# Interface edits in a minibinder against a thioredoxin family protein

The target is a thioredoxin family protein from Gammaproteobacteria.

Target sequence: MRIVEHLGQIEQTITEHRIVLLYVQAPNCGVCRVFLERVQGMEADFDDVQFIQANIADVPNIAGRFHVLTAPAVLVFLSGKEIYRGARYLKLDEIKEVLQDCQGV

Starting binder sequence: GIEDFEQEKDDDPDSPVKIYRFVGRVGDIWYELIYFHDPDEDPDEAEFNFWAFEDPDDPTNSLQLAPGEVPASVEAGEAAFRRLVELYSQ

Modelled complex:
């Protein structure tokens, strides 16, 4: 999963790709590590989805730009528009369903 | 007491990590505990995170809380959740 280190990279990815999943993590977050492995595990099943990850310590402007104050978080964008967000306990079946619905559009 | 209590278990047979979720509300405040054990990193200890939030429809606006004493066992997860909620909801 590609690591982004600047807000501009996130914005460019959302603009240039039809389906984007943004995974937001933080330092000292054990649960973030566990859920990242699960989200990475679905990446091969969705080759038309651009998966990116950011650590809020490296990209603090995520909080202001996306109103993400909690990690872990998943945001999904379709054609530049946020259509889903989840946090803390990430529901993998729900995320898969959202991505599948995007593929059918 | 705790209202709207739910618990979930992520029992993926292809993953060594077991994840348990406990969530409930006292008044207008929701509390959530995620309890997990990664036997490859620490076979004898579980890890957990605990949050409070006011709006379940605004999930990325939550406050992480200090858990106090850490239970030695994942099987004690509901009891740990109820103890933590009692501590923070006074």

All structures and binding outcomes here are computational predictions, with no experimental measurement behind them.

## The binder's sheet and Thr60 loop

Round 1 makes the edit F36L in the binder's third strand, and predicted affinity is essentially unchanged. Phe36 lies against target Gly30, Val31 and Val34, whereas the smaller leucine reaches Gly30 and Val31 but not Val34. An aromatic ring therefore seems dispensable here. The starting design remains the parent, the best design so far and the one that receives the next edit.

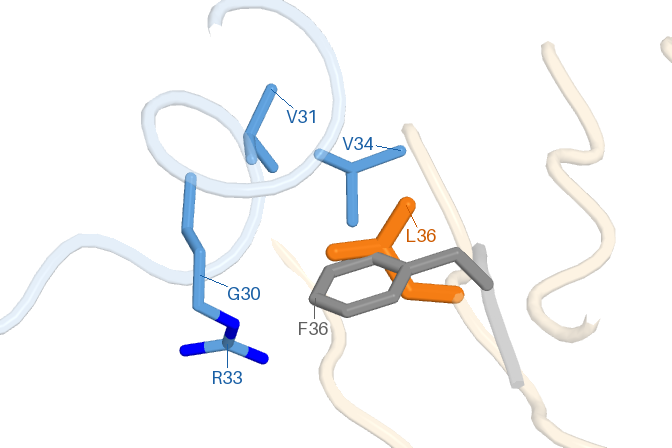
F36L beside target Gly30, Val31 and Val34, with the old side chain in gray, the new one in orange and target residues in blue. These views use one predicted model apiece and draw its polar contacts as dashes; the discussion ignores those that don't recur across predictions.

Round 2 introduces T60G in a binder loop, and the design is predicted to bind much worse. Thr60 touches target Val68 and hydrogen-bonds to Arg85 and the His67 backbone, while its main chain pairs with Leu69 and Thr70. Glycine keeps only the backbone bond to Leu69. Removing the side chain probably also loosens the loop, and the edit is dropped.

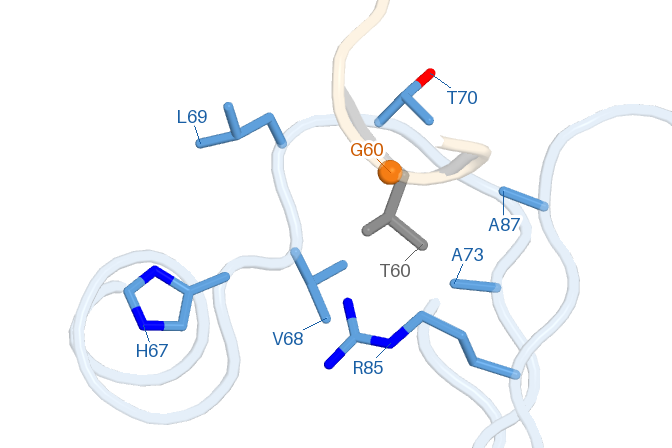
T60G beside target His67 to Thr70 and Arg85.

With F36R in round 3, the modelled interaction gets much weaker. The binder cannot be placed reliably, so the arginine's contacts are unknown. A likely cause is the cost of burying a charge against target Val31 and Val34, at a position that accepts nonpolar phenylalanine or leucine. The parent keeps Phe36.

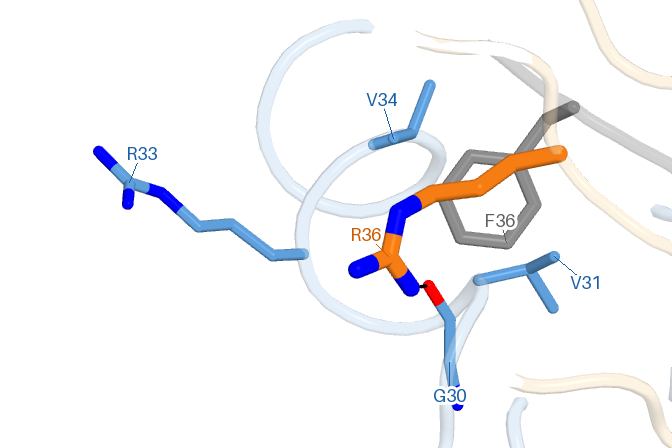
F36R with target Gly30, Val31, Arg33 and Val34.

## The sheet opposite target Val31 and Tyr89

Round 4 combines I19L in the second strand with N49D in the fourth, and predicted affinity increases. Leu19 retains the isoleucine's contacts with target Val34, Phe35, Arg38 and Tyr89 and adds Val31. Asn49 simply rests on Val31, whereas Asp49 also hydrogen-bonds to the backbone of Gly30 and Val31. These residues begin a target helix, where exposed backbone amides generally suit a carboxylate.

Elsewhere, binder Asp10 engages target Tyr89, and binder Asp38 forms a salt bridge with target Arg33. Neither edit is tested alone, so the gain belongs to the pair, and both enter the new parent.

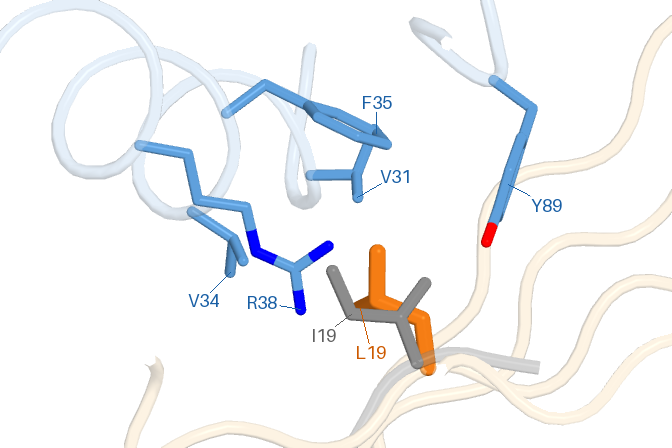
I19L among target Val31, Val34, Phe35, Arg38 and Tyr89.

Round 5 pairs D49Q with F53Y, both in the fourth strand, and predicted affinity decreases sharply. Gln49 only grazes target Cys29, Val31 and Ala71 and lacks the aspartate's bonds to the helix backbone. Tyr53 leans on target Arg88 just as Phe53 does. The contacts point to the longer, neutral glutamine as the likelier cause, although this round cannot separate the edits. Neither is kept.

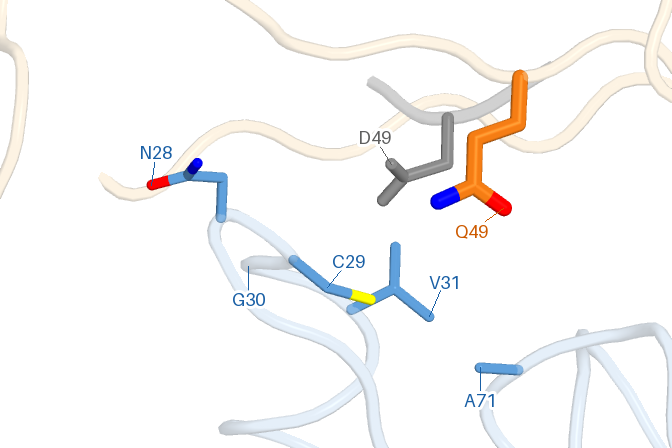
D49Q near target Asn28 to Val31 and Ala71.

In round 6, R21V in the second strand and I34Y in the third give a design predicted to bind much worse. Arg21 rests against target Tyr89, despite the nearby positive charge of Lys91, while valine makes no lasting contact. Tyr34 keeps the isoleucine's contacts with target Val31 and Tyr89, adding Arg88 and a hydrogen bond to the Tyr89 backbone. However, binder Val17, Leu19 and Asp38 lose contacts with the target helix. The bulky ring may shift the sheet, or the missing arginine may matter more, and both edits are discarded.

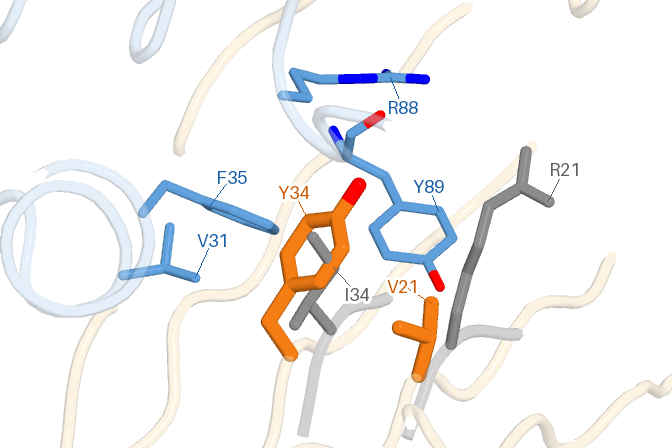
I34Y and R21V with target Val31, Phe35, Arg88 and Tyr89.

## The loops facing target Thr70 and Arg38

Round 7 tests the loop edit S62H, and the modelled interaction becomes far weaker. Like serine, histidine touches target Thr70 and hydrogen-bonds to Thr70 and Arg88, so local contacts explain little. Farther away, binder Glu8 and Asp10 lose their packing against target Tyr89, and binder Asp12 loses a salt bridge to Arg38. The larger side chain may alter how the binder sits, and it is not adopted.

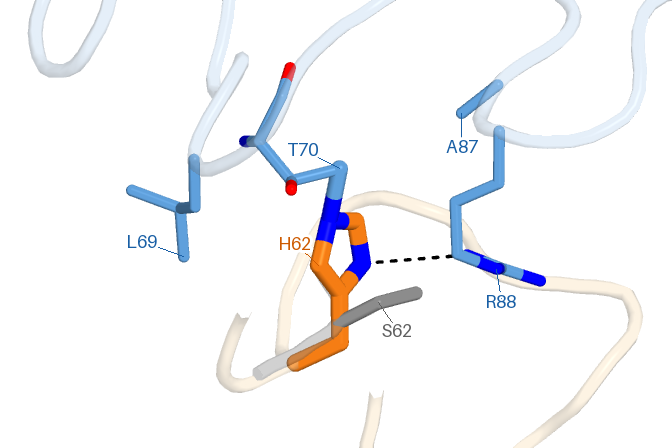
S62H beside target Leu69, Thr70, Ala87 and Arg88.

Round 8 applies T60G to the current parent, and predicted affinity again decreases steeply. Of the threonine's network with target His67 to Thr70 and Arg85, only the backbone bond to Leu69 survives. Binder Pro59 settles against target Gly86 and Ala87, apparently without making up the loss. Thr60 stays.

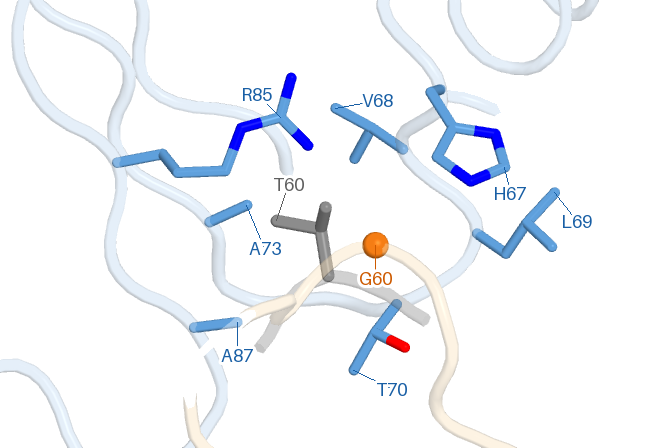
T60G with target His67 to Thr70, Arg85 and Ala87.

The round 9 edit, T60Y, also yields a design predicted to bind much worse. Tyrosine lies against target Arg85 but makes none of the threonine's hydrogen bonds, even those of the main chain. Taken with glycine, this suggests that the site needs a compact side chain able to hydrogen-bond while the backbones stay paired. The parent is unchanged.

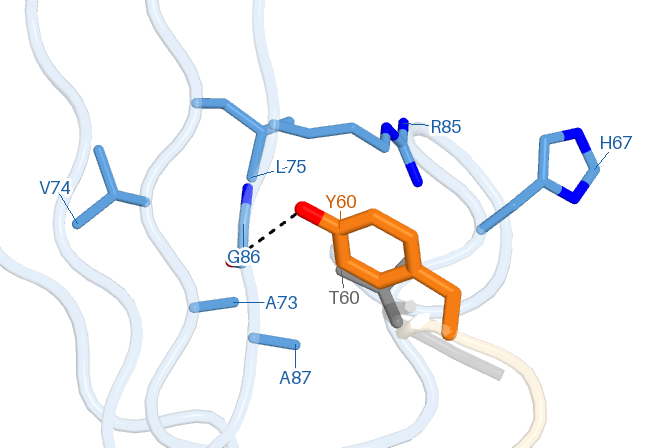
T60Y near target His67, Ala73 to Leu75 and Arg85 to Ala87.

Round 10 places S15D in the loop before the second strand, and the modelled interaction gets stronger. Ser15 hardly reaches target Arg38, whereas aspartate sits against it and forms a salt bridge. Binder Asp12 gives up its own bridge to Arg38, and binder Glu8 gains one with target Lys91. Better placement of negative charge beside these basic residues plausibly accounts for the gain. S15D is carried forward.

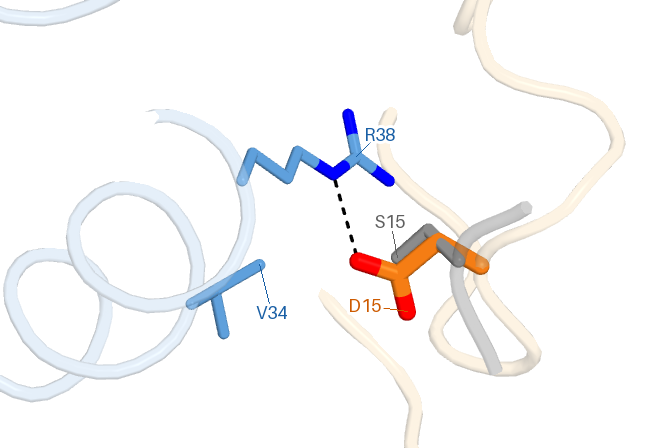
S15D beside target Val34 and Arg38.

After S62A in round 11, the design is predicted to bind better. Alanine gives up the serine's hydrogen bonds to target Thr70 and Arg88 and simply nestles against both. Binder Trp51 gains a hydrogen bond to Thr70, while the Thr60 backbone loses one. Given the histidine result, small size seems to matter more here than hydrogen bonding, and a methyl group is cheaper to bury than a hydroxyl. This design becomes the parent.

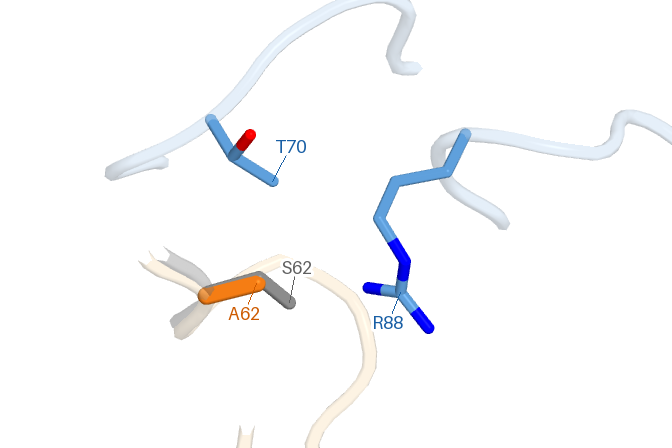
S62A beside target Thr70 and Arg88.

## The sheet around target Arg88 and the outer loops

Round 12 makes I34L in the third strand, and predicted affinity decreases. In this parent Ile34 contacts target Arg88 and Tyr89, and leucine trades Arg88 for Val31. Binder Glu32 also loses its packing against Arg88, and the bridge from binder Glu8 to target Lys91 disappears. As tyrosine also featured in a design predicted to be weaker, the β-branched shape of isoleucine may fit this strand position particularly well. Ile34 is retained.

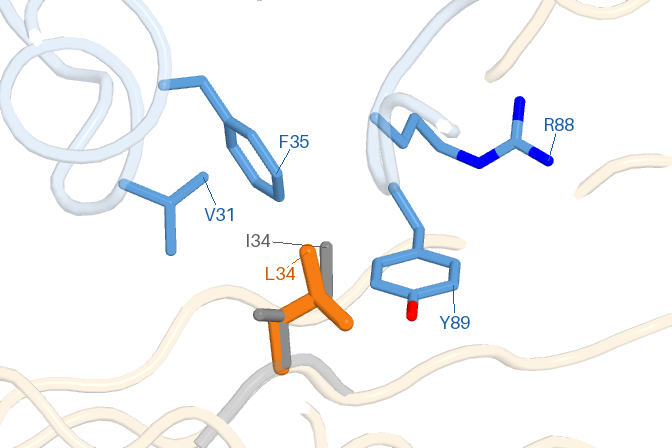
I34L among target Val31, Phe35, Arg88 and Tyr89.

Round 13 tests F53Y alone, and the design is predicted to bind about as well as the parent. Either ring lies against target Arg88, and the added hydroxyl finds no partner on the target. This supports D49Q as the main liability in round 5, though the parent has since changed. Phe53 remains.

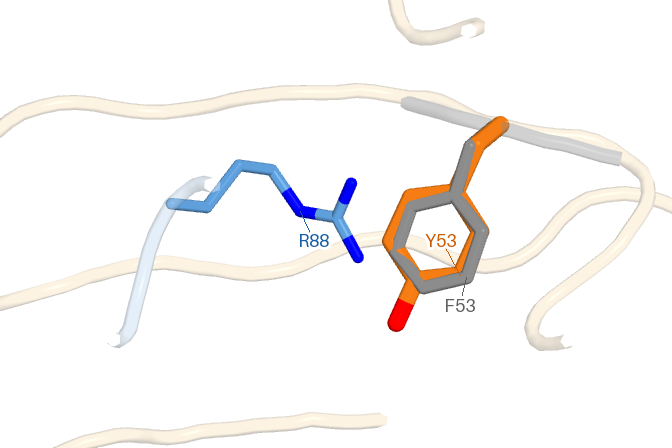
F53Y beside target Arg88.

With the loop edit Q64L in round 14, the modelled interaction gets weaker. Gln64 hydrogen-bonds to the backbone of target Asn28, which leucine merely brushes. A nonpolar side chain cannot supply that bond, which probably explains the decline. The edit is set aside.

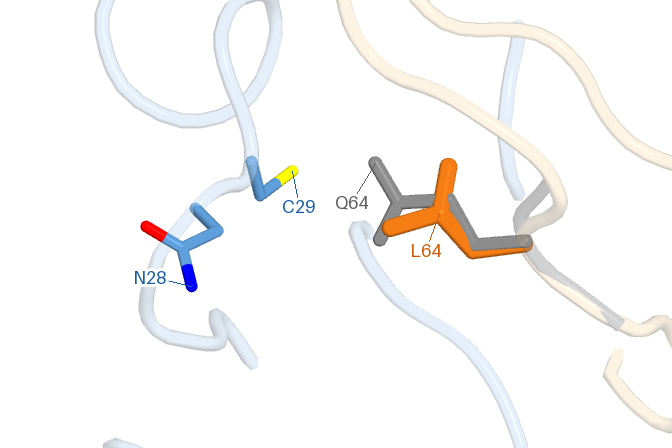
Q64L near target Asn28 and Cys29.

Round 15 reverses a loop charge with E41K, and the design is predicted to bind worse. Neither residue holds a stable contact with the target, so direct contacts do not explain the result. Binder Glu32 and Ile34 lose their packing against target Arg88, and long-range repulsion from the target's basic residues is a possible contributor. The parent keeps Glu41.

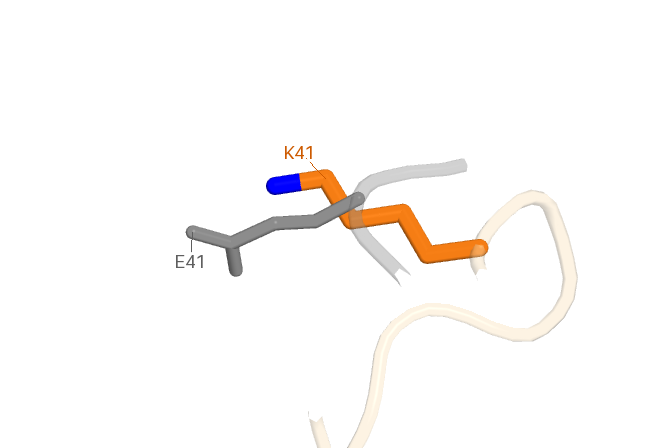
E41K, with no target residue near enough to be shown.

Round 16 combines E32Y and F36L in the third strand, and predicted affinity decreases greatly. No dependable model of the complex emerges, so the new contacts cannot be read. In the parent, Glu32 forms a salt bridge with target Arg88, which tyrosine cannot make, and Phe36 covers Gly30, Val31 and Val34. Since F36L alone is neutral in round 1, E32Y is the likelier cause, although a joint effect is possible. Neither is carried forward.

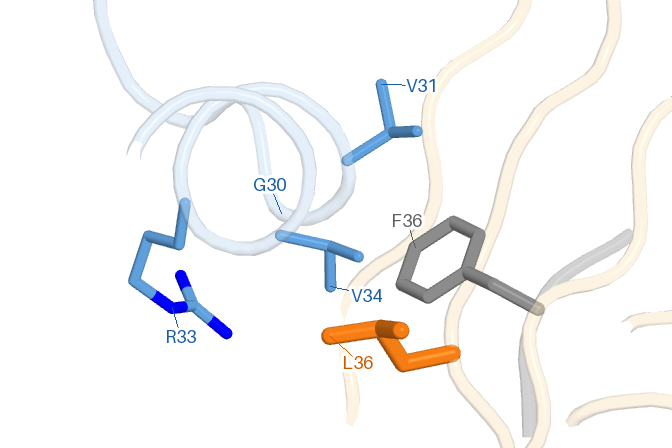
F36L with target Gly30, Val31, Arg33 and Val34.

In round 17, W51L in the fourth strand makes the modelled interaction much weaker. Trp51 spans target Val31 and Arg88 and hydrogen-bonds to Thr70. Leucine touches only Arg88, and binder Ala62 loses its contact with that residue. The broad indole ring appears to link target surfaces that leucine cannot bridge, and Trp51 stays.

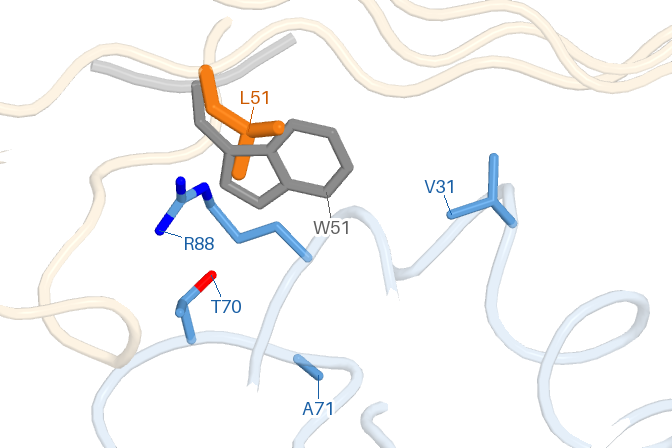
W51L among target Val31, Thr70, Ala71 and Arg88.

## The whole interface

The best design overall is the parent from round 11. It carries S15D, I19L, N49D and S62A and is predicted to bind much better than the starting design.

Final binder sequence: GIEDFEQEKDDDPDDPVKLYRFVGRVGDIWYELIYFHDPDEDPDEAEFDFWAFEDPDDPTNALQLAPGEVPASVEAGEAAFRRLVELYSQ

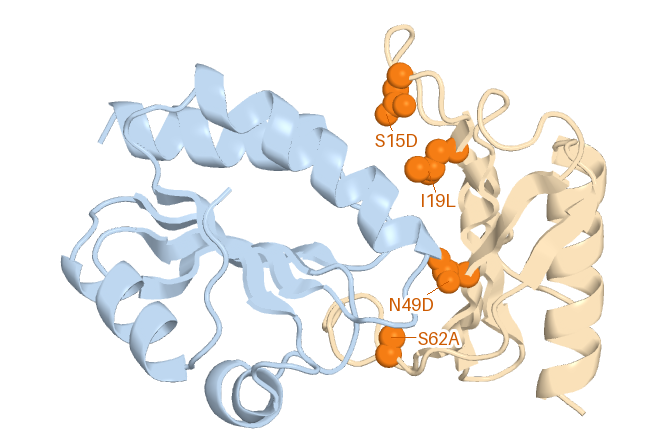
The final complex, with the target in pale blue, the binder in pale orange and the side chains changed by S15D, I19L, N49D and S62A as orange spheres.

The predictions favor a nonpolar sheet laid across target Val31, Val34, Phe35, Arg88 and Tyr89. On the binder this means tryptophan at 51, isoleucine at 34, phenylalanine or leucine at 36, and phenylalanine or tyrosine at 53. Leu19 is favored together with Asp49, which caps the start of the target helix. In the loop along target His67 to Thr70, the models prefer threonine at 60 and a small alanine at 62, followed by polar Gln64 reaching target Asn28.

Around this core, the predictions favor acidic binder residues facing basic target ones, with Asp15 at Arg38 and probably Glu32 at Arg88. They disfavor arginine at 36, lysine at 41, glycine or tyrosine at 60, histidine at 62, and leucine at 34, 51 or 64. Glutamine at 49, tyrosine at 32 and the pairing of Val21 with Tyr34 also look best avoided, though that evidence comes only from combined edits.